# Editing a minibinder against the plasmid stabilization system protein

Target sequence: MVTVAYHPHFEKTIRKISDARVREHVKQQIIKVIENPSTGKPMRYCRKQTREVYIPPFRLSYWYDKRQDTIVFLALYHKDEQ

Starting binder: DKKLEKEIKKFLKDMRETGDSSKKKLKKAKKLYKKAMKALREKIKKGEGGLQVASPPMIELMFVLIDLEKKNQ

Backbone model:
């Protein structure tokens, strides 16, 4: 079974999403990543083992280590957010 | 730990099947989430500072809790 972790900011970001349909879509995409962590595109150069999935209008950033069978959800962000 | 995960899975199945958004379900979701967060904090003390280690059912429970909170505002 995969070990899943997340940064505390991740929960805060989910709570800020007011549209229930958007939250449900984000939830389903997170479940897909947990089931197949290689789904996200690898990030190059500056964030080893980091992957990203586009979940319009957001991007989900996560770290995945196959050897440890571990996922860390790092951020859910809108491209225009600071 | 495995017992709590089974309890969470059972609750999540119930929520999917019933769609019940009552305050009773909110109360149960809060109780389960508090238990899960307590177990998580004990794992953090043993090694992983700053991150919340969660099982996949705990991630789903977080979403259900948020939904219930917003529906009962």
């Amino acid at each position: 079974m995969v070990t899943v972790a997340y940064h505390p900011h991740f929960e805060k970001t989910i709570r800020k999403i007011s549209d229930a349909r958007v939250r449900e879509h984000v939830k389903q995409q997170i479940i897909k990543v947990i089931e197949n962590p290689s789904t996200g595109k690898p990030m190059r150069y500056c964030r080893k083992q980091t992957r990203e999935v586009y979940i319009p209008p957001f991007r989900l950033s996560y770290w995945y280590d196959k050897r440890q069978d571990t996922i860390v959800f790092l951020a859910l962000y809108h491209k225009d957010e600071q | 730990d495995k017992k709590l995960e089974k309890e969470i899975k059972k609750f999540l199945k119930d929520m999917r099947e019933t769609g019940d958004s009552s305050k009773k379900k909110l109360k149960k979701a809060k109780k389960l989430y508090k238990k899960a967060m307590k177990a998580l904090r004990e794992k953090i003390k043993k090694g992983e500072g700053g991150l919340q280690v969660a099982s996949p059912p705990m991630i789903e429970l977080m979403f259900v809790l948020i939904d219930l909170e917003k529906k009962n505002q």

All structures and binding outcomes here were computed rather than measured.

## Q52N and V64L

The binder's loop residue Q52 lay against target Y6, hydrogen bonding to it both between backbones and through a side chain. Binder V64, in helix 3, had no consistent target contact. With Q52N and V64L, the variant outperformed the starting design in silico and became the best design so far.

The shorter N52 kept the backbone bond and packing but lost the side-chain bond, while L64 stayed off the interface. Binder E60 reached target I31, and binder I59 eased away from target V4. These shifts did not clearly explain the gain.

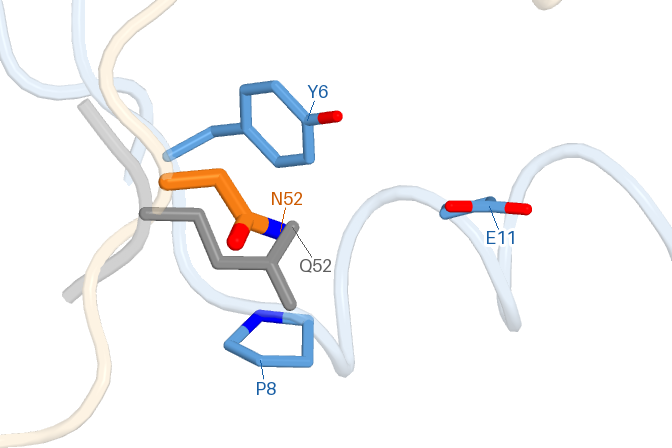
Q52N beside target Y6, P8 and E11, with the old side chain gray, the new one orange and target residues blue. Here and below, any dashes link polar atoms that lie close in one sampled model; the discussion ignores those that don't recur across predictions.

## N52H, A54I and I66M

In the binder's loop, N52 and A54 made backbone bonds to target Y6 and V4, respectively. Binder I66, in helix 3, rested against target I14, R15 and R23. Predicted binding was reduced by N52H, A54I and I66M, and the edits were dropped.

Both backbone bonds survived. H52 added a hydrogen bond to target Y6 and contact with P8, and I54 added packing against target V4. M66, however, lost target R23, perhaps because flexible methionine fitted less snugly than branched isoleucine.

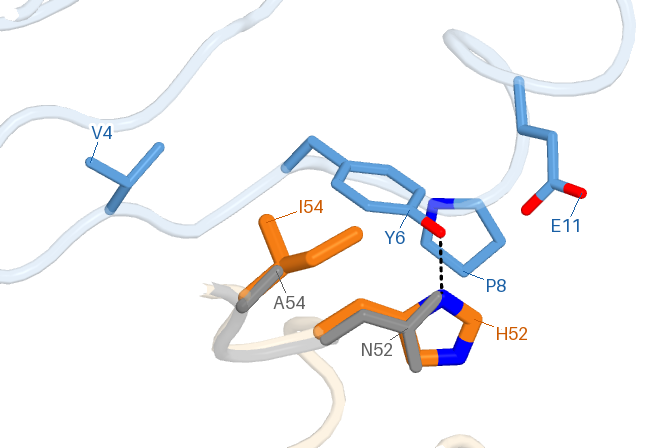
N52H and A54I with target V4, Y6, P8 and E11.

## N52F and F63E

N52F changed the loop residue bonded to target Y6, while F63E removed a helix 3 ring nestled among target I14, R23, V26, K27 and I30. The variant underperformed badly in silico and was discarded.

No reliable bound arrangement emerged. A likely cause was the cost of burying a charged glutamate in a largely hydrophobic pocket, though N52F could have contributed.

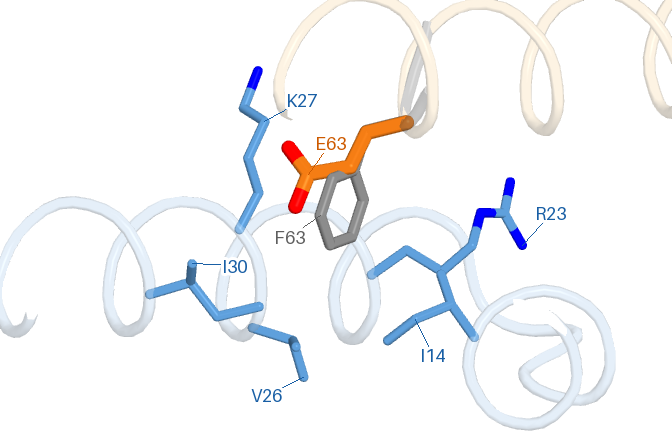
F63E laid onto the earlier design's pose, among target I14, R23, V26, K27 and I30.

## L51I and N52Y

Binder L51 touched target A5, H7 and V72, next to the loop's bond from N52 to target Y6. L51I and N52Y left predicted binding essentially unchanged and were not kept.

I51 lost target H7, Y52 kept the backbone bond and reached target P8, and binder I59 regained target V4. The gains and the loss may have canceled out.

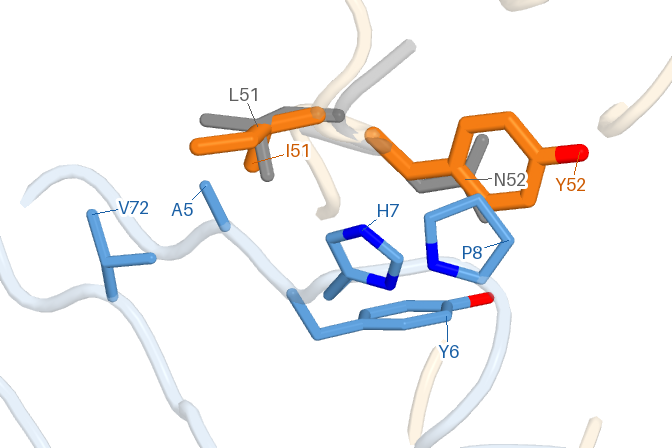
L51I and N52Y with target A5, Y6, H7, P8 and V72.

## I59L and E69P

In binder helix 3, I59 grazed target V4, I30 and I34, and E69 formed a salt bridge with target R15. I59L and E69P sharply reduced predicted binding, so the best design so far stood.

The complex could not be modelled with confidence. Proline cannot form that salt bridge and tends to disrupt helices, making it a plausible culprit, but the leucine could not be cleared.

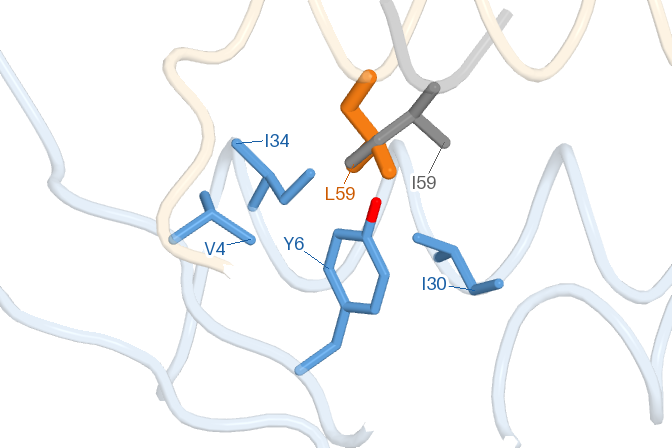
I59L with target V4, Y6, I30 and I34.

## M37Q, V53P and P56E

These edits replaced binder residues that only brushed the target: M37 in helix 2 near target Y6, V53 in the loop near target T3, V4 and A5, and P56 in helix 3 near target I34. Predicted binding improved, and M37Q, V53P and P56E were all carried forward.

Q37 hydrogen bonded to target Y6. E56 settled against target I31, despite the like charge of target E35 nearby. P53 made only light contact, while neighboring A54 gained packing against target V4. The new polar bond, a stiffer loop or the added packing could each have helped.

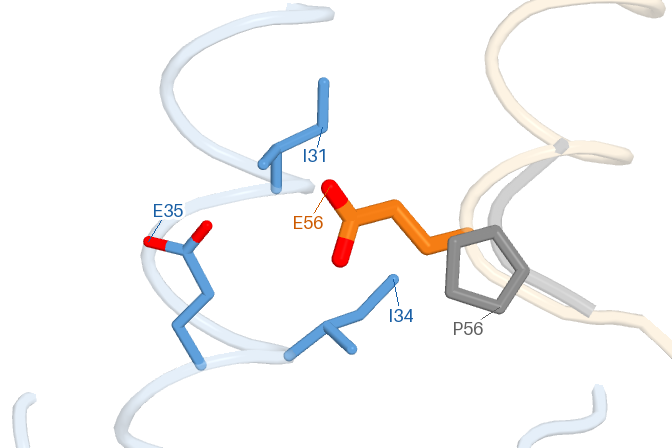
P56E with target I31, I34 and E35.

## N52S and E56K

N52S shortened the loop residue on target Y6, and E56K reversed the charge of the residue lying against target I31, near E35. The variant performed about as well in silico as the best design so far and was not adopted.

S52 preserved the backbone bond and packing. K56 formed a salt bridge with target E35 but gave up I31, possibly an even trade.

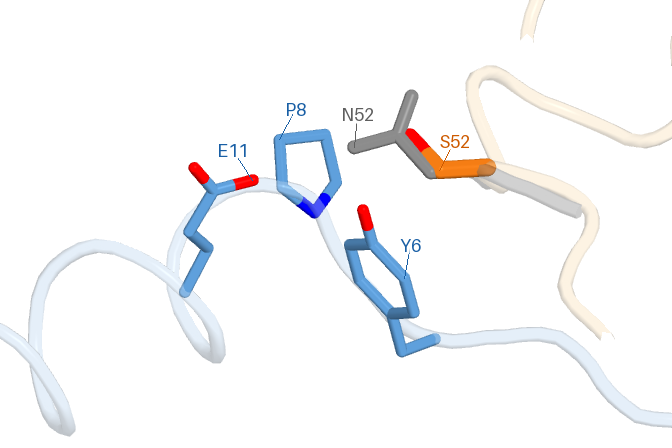
N52S with target Y6, P8 and E11.

## N52L and L65F

Binder N52 sat on target Y6, while L65 in helix 3 just reached target R15. With N52L and L65F, predicted binding stayed about level, and neither edit was retained.

L52 kept the backbone bond and added target P8, and binder Y33 gained packing against target E11. F65 remained peripheral. Position 52 seemed to matter mainly for its backbone, which would explain why such different side chains were tolerated.

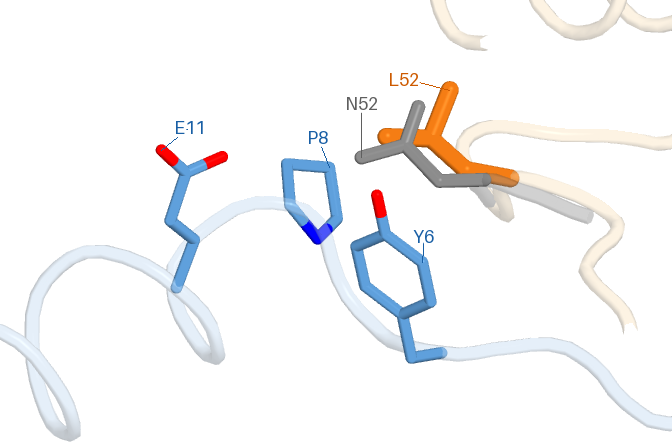
N52L with target Y6, P8 and E11.

## K45G and E48I

K45G and E48I removed two charged side chains from the binder's loop, neither in lasting contact with the target. This variant outperformed the best design so far in silico and took its place.

Neither new residue engaged the target. Binder Y33 lost its hydrogen bond to target E11, and binder A54 its packing against target V4, so the contacts did not explain the gain. An effect on the loop's own shape was one possibility.

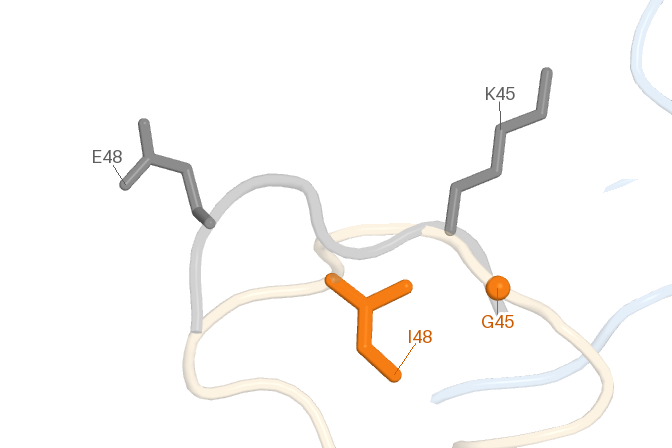
K45G and E48I, with the old binder laid onto the new pose and no target residue close enough to draw.

## I59V and M62R

In binder helix 3, I59 lightly touched target Y6, I30 and I34, and M62 lay against target Y6 and E11. Predicted binding was greatly reduced by I59V and M62R, and both were dropped.

V59 rested on target I30, and R62 kept methionine's partners while adding a salt bridge to target E11. Yet binder L51 lost target V72, and binder E60 lost target I31. Changing side-chain sizes mid-interface may have unsettled the fit at its edges.

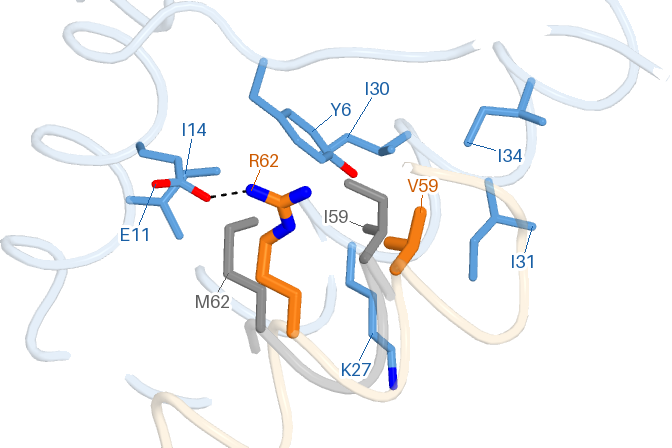
M62R and I59V with target Y6, E11, I14, K27, I30, I31 and I34.

## N52G, D67E and E69M

Binder N52 held target Y6, while D67 and E69 in helix 3 formed salt bridges with target R23 and R15, respectively. The variant with N52G, D67E and E69M underperformed by a wide margin in silico and was set aside.

E67 kept its bridge, but M69 lost contact and G52 no longer made the backbone bond. New contacts from binder Y33 and I59 did not compensate. Glycine may have loosened the loop, and the missing salt bridge may have added to the cost.

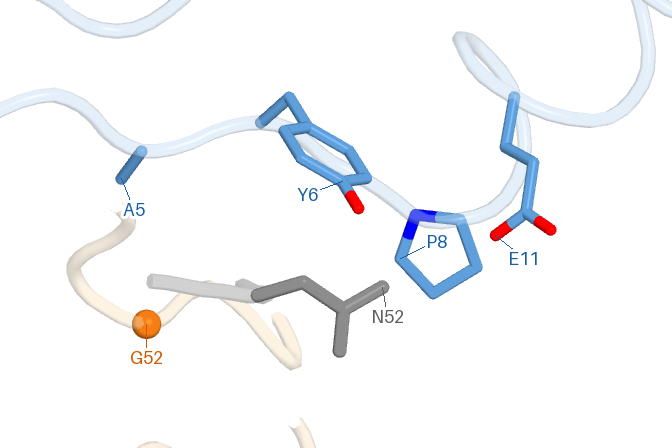
N52G with target A5, Y6, P8 and E11.

## I59T and F63Y

I59T and F63Y each put a hydroxyl into helix 3, where I59 had skimmed target Y6, I30 and I34, and F63 had filled the pocket around target I14, V26 and I30. Predicted binding fell steeply, and the edits were discarded.

T59 hydrogen bonded to target Y6, and Y63 to the backbone of target R23 and K27, but the ring lost V26 and I30. Binder E60 gained a salt bridge to target K27, while binder N52 and I66 lost some packing. The polar bonds apparently could not replace hydrophobic burial.

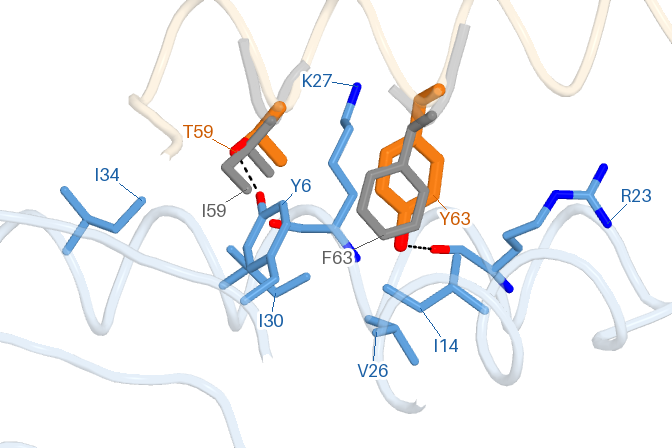
F63Y and I59T with target Y6, I14, R23, V26, K27, I30 and I34.

## E56Y and I59L

Binder E56 leaned on target I31 near E35, and I59, a helical turn along, brushed target Y6, I30 and I34. With E56Y and I59L, the variant underperformed severely in silico and was not kept.

Y56 retained target I31 without the charge repulsion, and L59 pressed against target Y6, but binder E60 lost target I31. These modest changes left the size of the drop unexplained, although both variants containing I59L had fared very poorly.

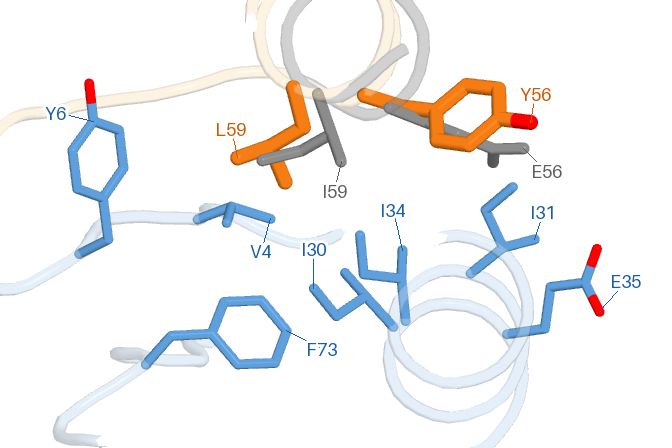
E56Y and I59L with target V4, Y6, I30, I31, I34, E35 and F73.

## F63L and E69F

F63L replaced the ring in the target's hydrophobic pocket, and E69F replaced the salt-bridge partner of target R15. Predicted binding was much reduced, leaving the best design so far in place.

L63 touched only target K27, F69 hardly reached target R15, and the binder shifted. Leucine was probably too small for the pocket, while phenylalanine at 69 offered no charge to pair with arginine.

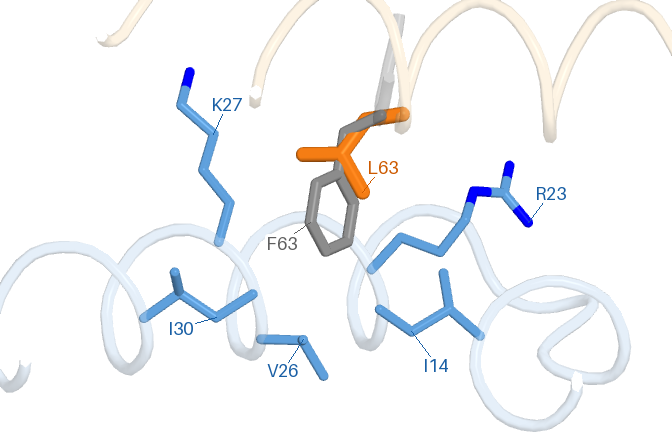
F63L with target I14, R23, V26, K27 and I30.

## M62K and F63Y

Binder M62 lay across target Y6 and E11, beside the pocket-filling F63. Together, M62K and F63Y caused a large reduction in predicted binding and were dropped.

The binder's placement was too uncertain to read contacts from. Adding a charge and a hydroxyl side by side may have made this helix face too polar.

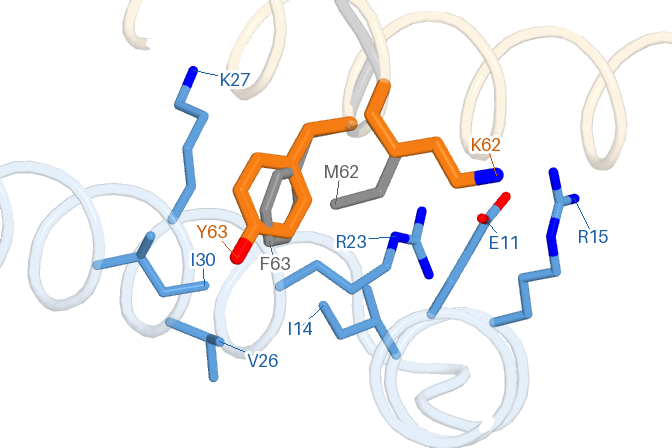
F63Y and M62K laid onto the earlier design's pose, with target E11, I14, R15, R23, V26, K27 and I30.

## A54F and F63E

A54F enlarged a loop residue that bonded to the backbone of target V4 and tucked against Y6, while F63E swapped the pocket's ring for an acid. The variant underperformed heavily in silico and was rejected.

As with the earlier F63E variant, no dependable complex was predicted. That recurrence pointed to the glutamate, though F54 might also have crowded the target's strand.

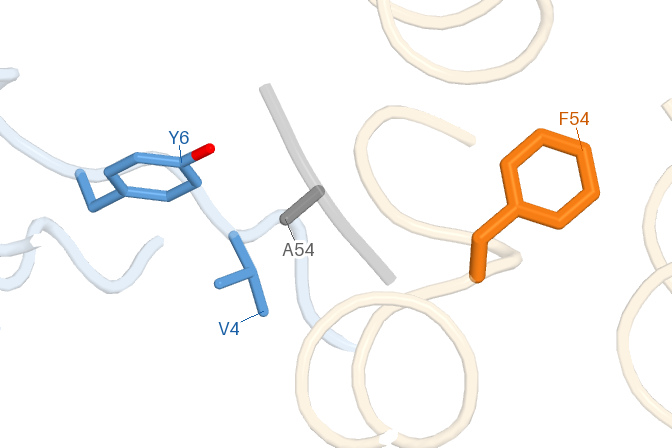
A54F laid onto the earlier design's pose, with target V4 and Y6.

## N52H and I66T

Binder N52 paired with target Y6, and binder I66 contacted target I14, R15 and R23. N52H and I66T reduced predicted binding and were not carried forward.

H52 kept the backbone bond and added target P8, but T66 lost target I14, and binder M62 lost target Y6. Smaller, polar threonine probably covered this patch less well. Both edits at 66 came with N52H, however, so their effects could not be separated from it.

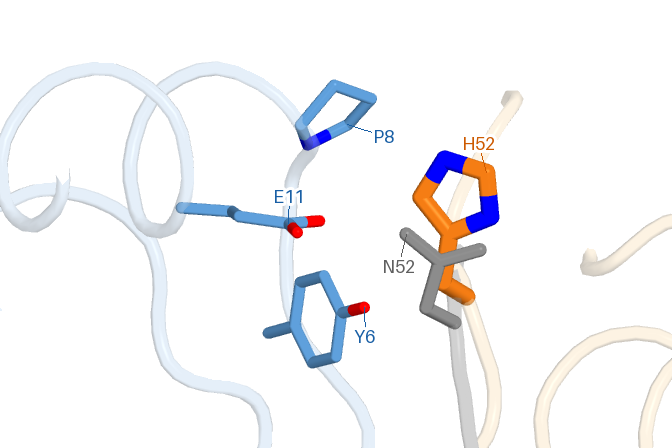
N52H with target Y6, P8 and E11.

## The final design

The overall best design carried Q52N, V64L, M37Q, V53P, P56E, K45G and E48I. It far outperformed the start in silico, with a confidently predicted interface.

Final sequence: DKKLEKEIKKFLKDMRETGDSSKKKLKKAKKLYKKAQKALREKIGKGIGGLNPASEPMIELMFLLIDLEKKNQ

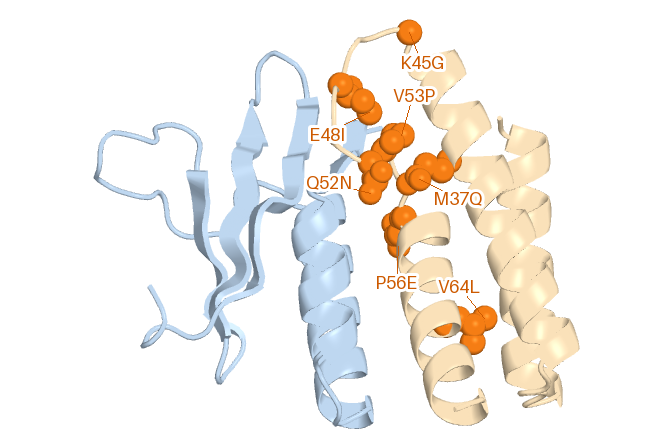
The final complex, with the target pale blue, the binder pale orange and side chains that differ from the start as orange spheres.

## What this target wants from a binder

Because edits always came in groups, preferences at single positions remain inferences. The predictions favored a binder loop running along the target's strand, with backbone bonds from binder positions 52 and 54 to target Y6 and V4, and binder L51 covering target A5, H7 and V72. Asparagine, serine, leucine and tyrosine all appeared acceptable at 52, while 54 did best as a small alanine. Binder Y33 and Q37 supplied polar partners for target Y6.

On helix 3, the predictions favored phenylalanine at 63, reaching target I14, V26 and I30, flanked by hydrophobic I59, M62 and I66. Acidic binder residues at 67 and 69 paired with target R23 and R15, binder K70 bonded to the backbone of target R15, and binder E56 and E60 lay against target I31.

Predicted gains came from variants that edited the loop and the margins while leaving this core intact. The predictions favored avoiding glycine at 52, polar or smaller side chains in the core, and loss of the acid at 69, even when the variant gained a hydrogen bond or salt bridge in exchange.